Biochemist: The target is dihydrodipicolinate reductase from Roseobacteraceae: MSNRVAVTIAAAAALLVPQVAQAELKRIEDKSEFMQMVQGKTLSRPLVRLTVTADGRITGRGVTWDVTGSWDWKNGFFCRDLNWGGDDLGYNCQAVLANGSEMRFIADQGAGQSADFRLR

The starting nanobody, numbered sequentially along its chain, is: QVQLQESGGGLVQAGGSLRLSCAVSGSDFSSLDFDWYRQAPGKQRELVASLNRAGRTLYADSVKGRFTITRDNAKNTVYLQMNSLKPEDTAVYYCHAAKVPDLMPGDIYSYWGQGTQVTVSS

Folding the sequences together gives this model.
Amino acid sequence: MSNRVAVTIAAAAALLVPQVAQAELKRIEDKSEFMQMVQGKTLSRPLVRLTVTADGRITGRGVTWDVTGSWDWKNGFFCRDLNWGGDDLGYNCQAVLANGSEMRFIADQGAGQSADFRLR
Amino acid sequence: QVQLQESGGGLVQAGGSLRLSCAVSGSDFSSLDFDWYRQAPGKQRELVASLNRAGRTLYADSVKGRFTITRDNAKNTVYLQMNSLKPEDTAVYYCHAAKVPDLMPGDIYSYWGQGTQVTVSS
Repeated sequence: MSNRVAVTIAAAAALLVPQVAQAELKRIEDKSEFMQMVQGKTLSRPLVRLTVTADGRITGRGVTWDVTGSWDWKNGFFCRDLNWGGDDLGYNCQAVLANGSEMRFIADQGAGQSADFRLR
Repeated sequence: QVQLQESGGGLVQAGGSLRLSCAVSGSDFSSLDFDWYRQAPGKQRELVASLNRAGRTLYADSVKGRFTITRDNAKNTVYLQMNSLKPEDTAVYYCHAAKVPDLMPGDIYSYWGQGTQVTVSS
């Protein structure tokens, strides 16, 4: 078999390597379901680690600075205030999508920017 | 694309002073947070000083009272004033910038300069 056929066989072997599949993210509209997923976990992404607790607090770290904040659940949205190293990041209500290991927050009630966190 | 260029390094006697500069281009300077890191040969890179866009500063314990981080928005430049230098301060010093519009959600961008050597002789 020519080198192109060997590359094709290697490409077929690469096609036999399972794609890294993320489990489908599900929209979370229920506060108690949200809390079940985040309780005892760290929301993690590069340079950011956050903890969301049932008492309505957010704590953590962004880059080198501490994060503090508050949250509540309103009309199917995660609504939060954050302060980051003395910088007030303001109030925003967010759509939440999740699976067993990841959580996506979408600003502006689902119309804005998004970010994915790992649940650890 | 944000670019950072350090300058002002060199050889200095113990007890002396240097001022490092970090010239910033390619982004809105006022929206960035800044850090200085250093790396001595065979050691891990360590945080030296931080300055965020809210005007807050942090310093490593080893440099508190001797080093000062500042910014000049008109010149798009971050400074590290280093006084009372010690041989232990010998390292390559790196400027670091972060663009973090929001933490939850939002993209986070990190940018590094190429470094400037500081050598403190005893």

Structural biologist: All structures and outcomes here come from computation, not from experiment.

Biochemist: What do D33V in CDR1 and M104D in CDR3 do?

Structural biologist: Predicted affinity is about the same, so we keep the starting design. Val33 meets the target's Trp84, as Asp33 does. Asp104 gives up methionine's contacts with the target's Leu50, Phe78, Phe105 and Phe117, and only grazes the surface. The contacts don't explain why that costs so little.

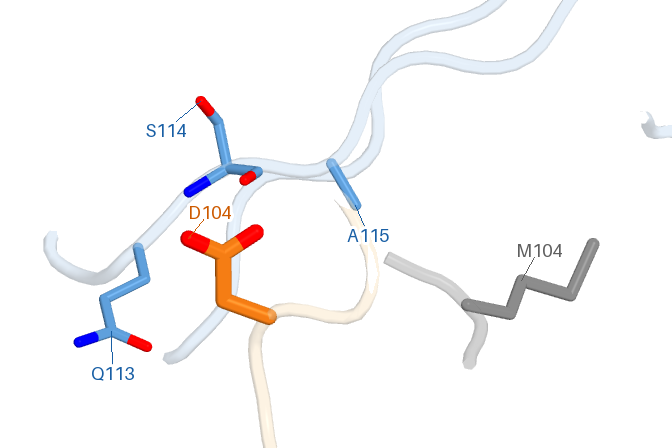
M104D near target Gln113, Ser114 and Ala115, with the old binder overlaid on the new pose, the old side chain gray, the new orange and target residues blue. Dashes in these pictures mark polar contacts in a single prediction; some don't hold up in repeat predictions, and the text doesn't count them.

Biochemist: How about S50L and R56W, both in CDR2?

Structural biologist: That is a far poorer predicted binder, with no reliable placement on the target. The original Ser50 hydrogen-bonds to the target's Thr64, and both it and Arg56 lie against the target's Trp65. Leucine cannot make that side-chain bond, and either larger residue might crowd the site.

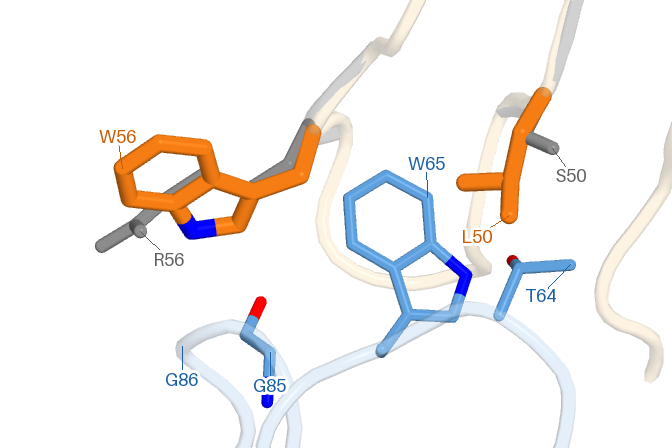
S50L and R56W overlaid on the earlier pose, beside target Thr64, Trp65 and Gly85.

Biochemist: And A54Y in CDR2 with I108G in CDR3?

Structural biologist: Predicted affinity is much lower, and the binding geometry is uncertain. Before the swaps, Ala54 touches the target's Asp87, while Ile108 covers its Arg45, Leu47 and Val48. Tyrosine may be too bulky, or glycine may remove useful contact and loosen the loop.

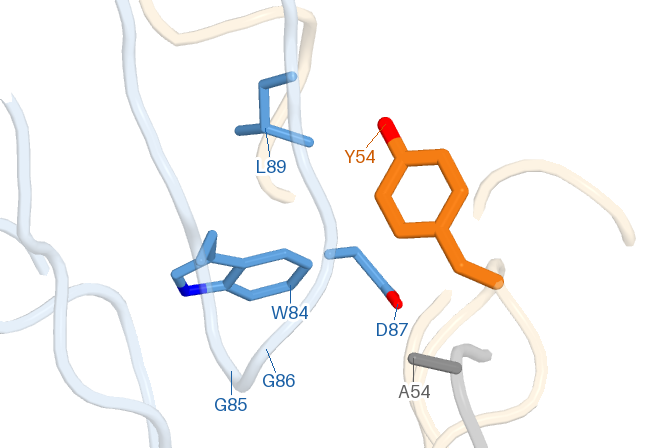
A54Y beside target Trp84, Gly86 and Asp87.

Biochemist: What happens with S50F, plus S110M in CDR3?

Structural biologist: This too is a much poorer predicted binder, without a trustworthy pose. Ser110 only skims the target's Leu47, so I suspect position 50, where a large ring replaces the hydroxyl that bonds to the target's Thr64.

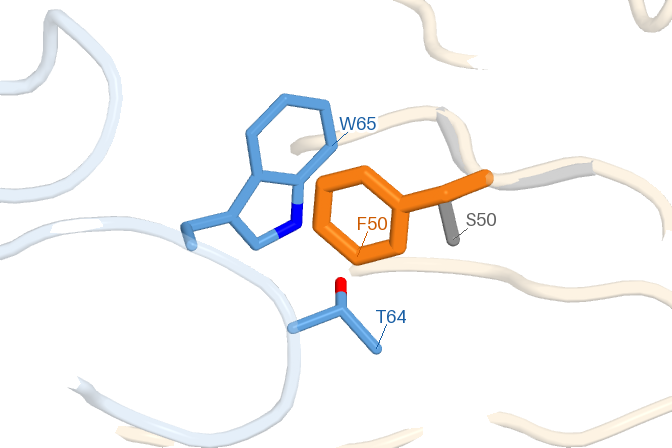
S50F overlaid on the earlier pose, next to target Thr64 and Trp65.

Biochemist: What about T57N in CDR2 and M104I?

Structural biologist: Predicted affinity is lower, so the starting design stands. Position 57 stays peripheral. Ile104 meets the target's Leu82, Trp84 and Leu89 instead of the phenylalanines that methionine reaches, and the binder's Asp102 loses its salt bridge to target Arg80. Branching may reposition the loop, but losing those aromatic contacts can't be the whole explanation, since Asp104 loses them too.

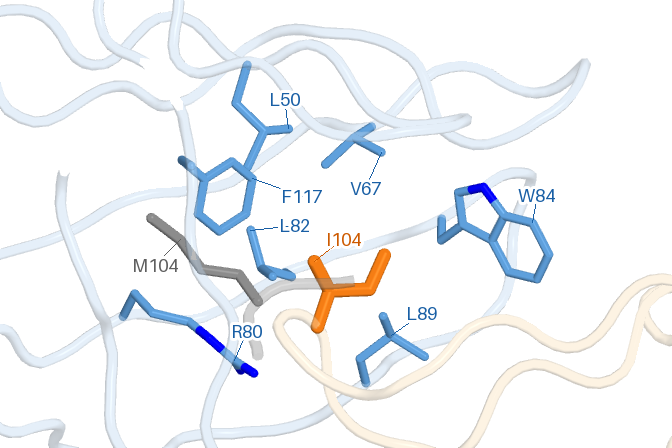
M104I among target Leu50, Leu82, Trp84 and Leu89.

Biochemist: How does R56N fare with D107P in CDR3?

Structural biologist: Predicted affinity is higher, making this the best design so far. Asn56 keeps arginine's contact with the target's Trp65 and adds a hydrogen bond to its Gly85 backbone. Pro107, like the aspartate, makes little contact but may stiffen CDR3. Either could help, and the gain comes despite Asp102 losing its salt bridge.

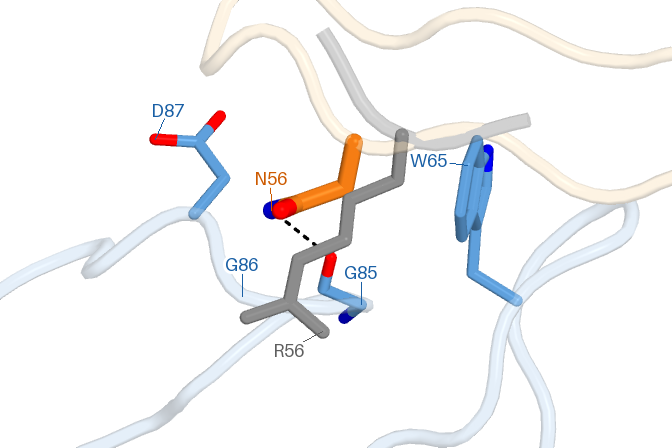
R56N alongside target Trp65 and Gly85.

Biochemist: Building on that, what do D35H in CDR1 and L103Q in CDR3 give?

Structural biologist: A poorer predicted binder, so both are dropped. His35 retains aspartate's hydrogen bond to the target's Thr64. Leu103 rests against the target's Asn92 in the best design so far, whereas Gln103 hardly reaches it, and the binder's Ile108 leaves target Arg45. A polar side chain may seat this loop less well.

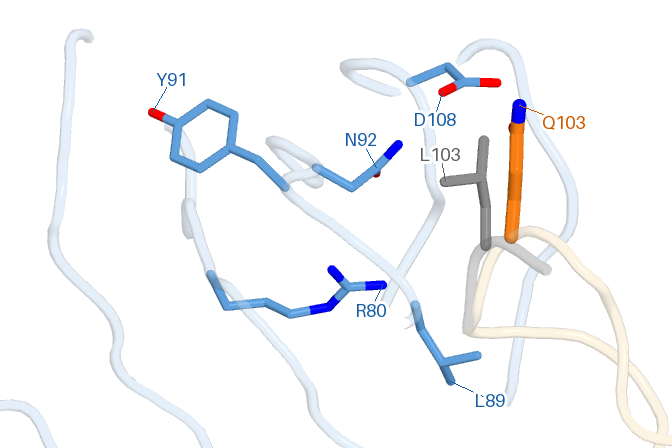
L103Q near target Leu89, Asn92 and Asp108.

Biochemist: And D33I with P105S in CDR3?

Structural biologist: Predicted affinity is much higher, and this becomes the best design so far. Asp33 sits near the target's Asp87, like charge against like; isoleucine removes that and nestles against the target's Val63 and Trp84. Ser105 gives up proline's contacts with target Phe105 and Ala115 but hydrogen-bonds to target Gln94. Both are plausible contributors, though the similar D33V brings no gain when paired with M104D.

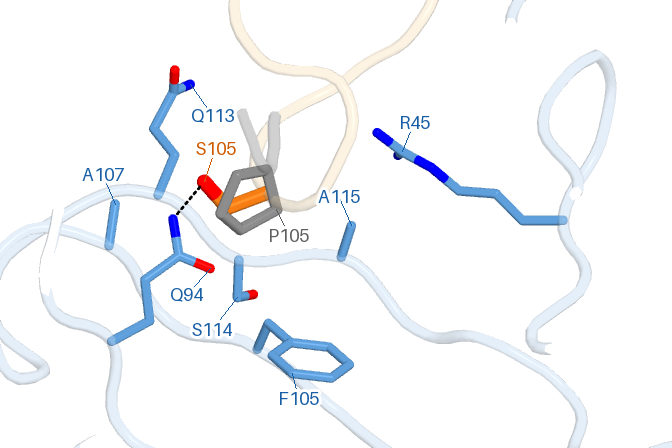
P105S among target Gln94, Phe105, Ala107 and Ser114.

Biochemist: What comes of V100M and L103I, both in CDR3?

Structural biologist: Predicted affinity hardly moves, so neither is kept. Met100 extends beyond valine's contact with the target's Trp84 to its Val48, Gly62 and Val63. Leu103 by now occupies a hydrophobic patch formed by the target's Val67, Leu82, Trp84 and Leu89, and isoleucine covers much of the same ground. Extra contact brings no evident benefit.

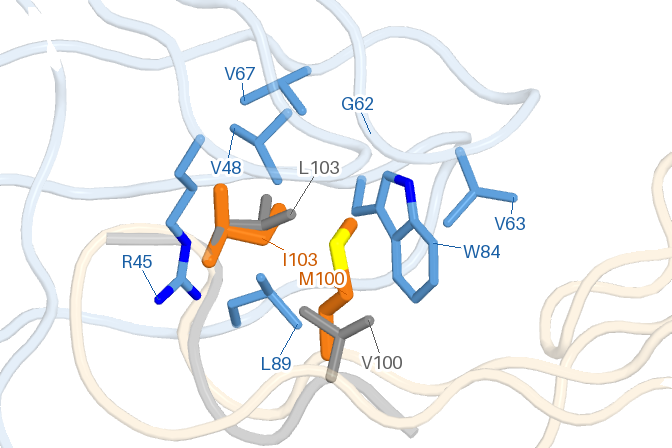
V100M and L103I against target Val48, Val63, Val67 and Trp84.

Biochemist: How about L58I in CDR2 and I108V?

Structural biologist: It is an equally good predicted binder, and the best design so far stays. Ile58 lies against the target's Trp65 as leucine does, while Val108 touches the target's Leu47 instead of Arg45. Both sites seem to tolerate a similar aliphatic residue.

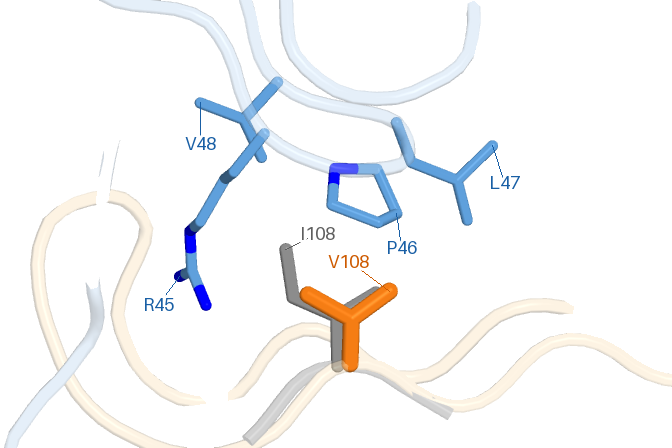
I108V beside target Arg45, Leu47 and Val48.

Biochemist: What about D35T, with N52M in CDR2?

Structural biologist: There is no real change in predicted affinity, and we keep neither. Thr35 loses the hydrogen bond to the target's Thr64. Met52 trades asparagine's bond to the target's Gly85 backbone for contact with its Trp84 and Asp87, while still meeting Trp65. The added packing may offset the lost bonds.

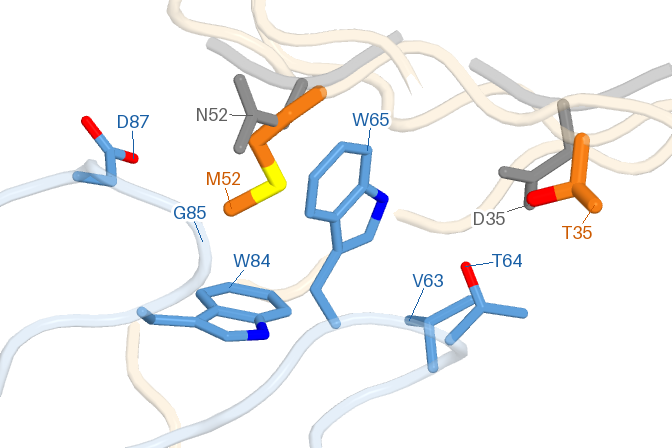
D35T and N52M near target Thr64, Trp65, Trp84 and Gly85.

Biochemist: And S50L paired with P107Q?

Structural biologist: Predicted affinity is far lower. Leu50 touches the target's Thr64 and Trp65 but loses serine's hydrogen bonds to both, and the binder's framework Leu47 comes off Thr64. Position 107 stays marginal. Every design replacing Ser50 fares badly, which suggests a need for a small polar residue, although each carries a second swap.

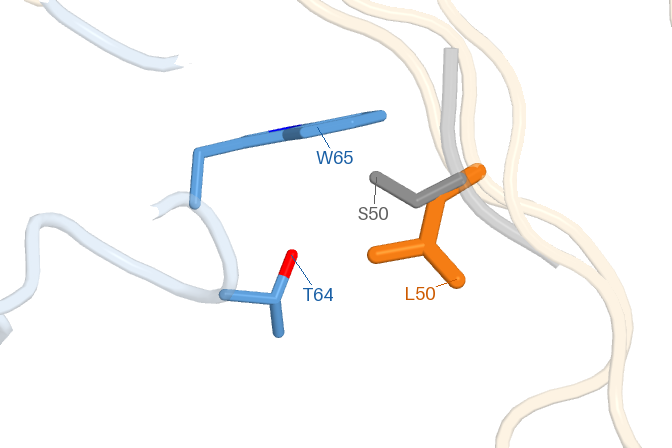
S50L against target Thr64 and Trp65.

Biochemist: What do A54V and L103P do?

Structural biologist: They give a better predicted binder, now the best design so far. Val54 keeps alanine's contact with the target's Asp87. Pro103 preserves leucine's backbone hydrogen bond to target Arg45 and stays in the hydrophobic patch, exchanging the target's Leu82 for Val48. The binder's Met104 backbone takes over from Ser105 in bonding to target Gln94. Proline may hold the loop in a suitable shape, but valine could also contribute.

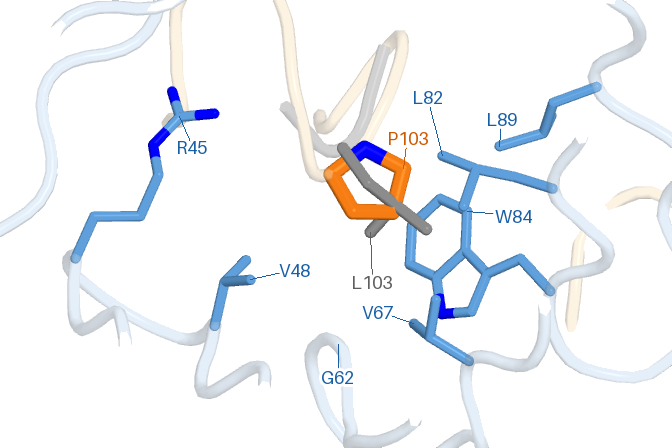
L103P among target Arg45, Val48, Val67, Trp84 and Leu89.

Biochemist: How do N56R and L58P compare with that?

Structural biologist: Predicted affinity is essentially unchanged, so neither carries forward. Both positions still touch the target's Trp65, although the binder's Ile33 loses its contact there and Ser50 its hydrogen bond. Arg56 now bonds to the target's Gly85 backbone just as asparagine does, so asparagine seems dispensable.

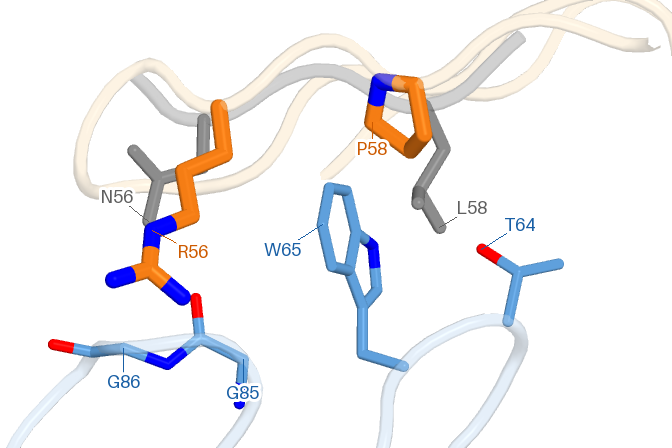
N56R and L58P beside target Trp65 and Gly85.

Biochemist: What about R53I in CDR2 with P103Y?

Structural biologist: That is a far poorer predicted binder. Ile53 forfeits arginine's salt bridge to the target's Asp87 and its contact with Trp84. Of proline's hydrophobic partners, Tyr103 keeps only target Leu89, and its backbone bonds to target Arg80 instead of Arg45. The binder's Met104 leaves the target's Leu50 and Phe78, and Asp102 loses the salt bridge it had regained. Both the missing charge and the bulky ring probably hurt.

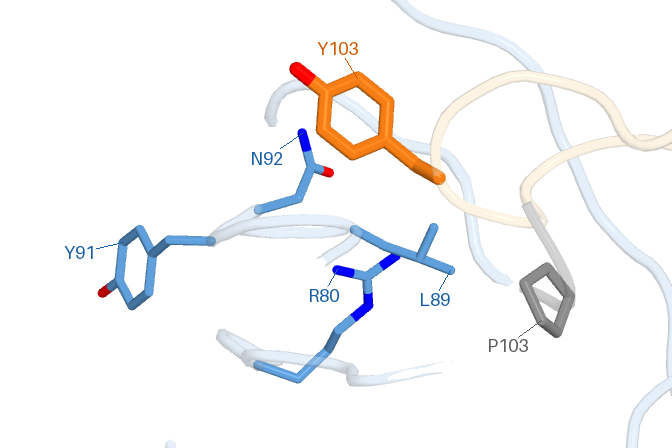
P103Y near target Arg80, Leu89 and Asn92, with the old binder overlaid on the new pose.

Biochemist: Which design is best overall?

Structural biologist: The one carrying D33I, A54V, R56N, L103P, P105S and D107P. It has a confidently modelled interface and much higher predicted affinity than the start.

Its sequence is: QVQLQESGGGLVQAGGSLRLSCAVSGSDFSSLIFDWYRQAPGKQRELVASLNRVGNTLYADSVKGRFTITRDNAKNTVYLQMNSLKPEDTAVYYCHAAKVPDPMSGPIYSYWGQGTQVTVSS

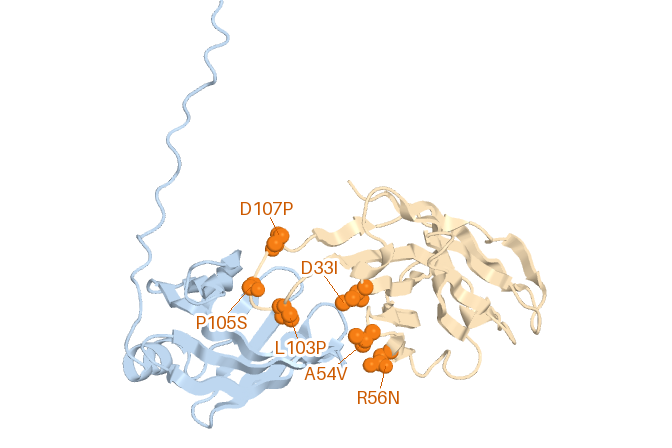
The whole final complex, with the target pale blue, the binder pale orange and side chains that differ from the start as orange spheres.

Biochemist: So what does this target want from a binder?

Structural biologist: The predictions favor a binder that covers the target's Trp65 and Trp84 and reaches the hydrophobic strand residues nearby, though the paired swaps leave individual credit uncertain.

In CDR1 and CDR2, that means hydrophobic Ile33 against both tryptophans, small polar Ser50 bonding to target Thr64 and Trp65, and positive Arg53 facing target Asp87. Position 54 suits a compact side chain, and 56 one that can bond to the target's Gly85 backbone. Positions 35, 52 and 58 look more forgiving.

In CDR3, they favor proline or an aliphatic residue at 103, against the target's Val67, Trp84 and Leu89, and an aliphatic one at 108. Met104 reaches the target's Phe78 and Phe105, though it may not be essential, while Asp102 pairs with target Arg80. Ser105 and Pro107 each arrive with a predicted gain, possibly by shaping the loop.

They argue against large nonpolar residues at 50 and, more tentatively, negative charge at 33, isoleucine at 53 or 104, aromatics at 54, 56 or 103, glutamine at 103 and glycine at 108.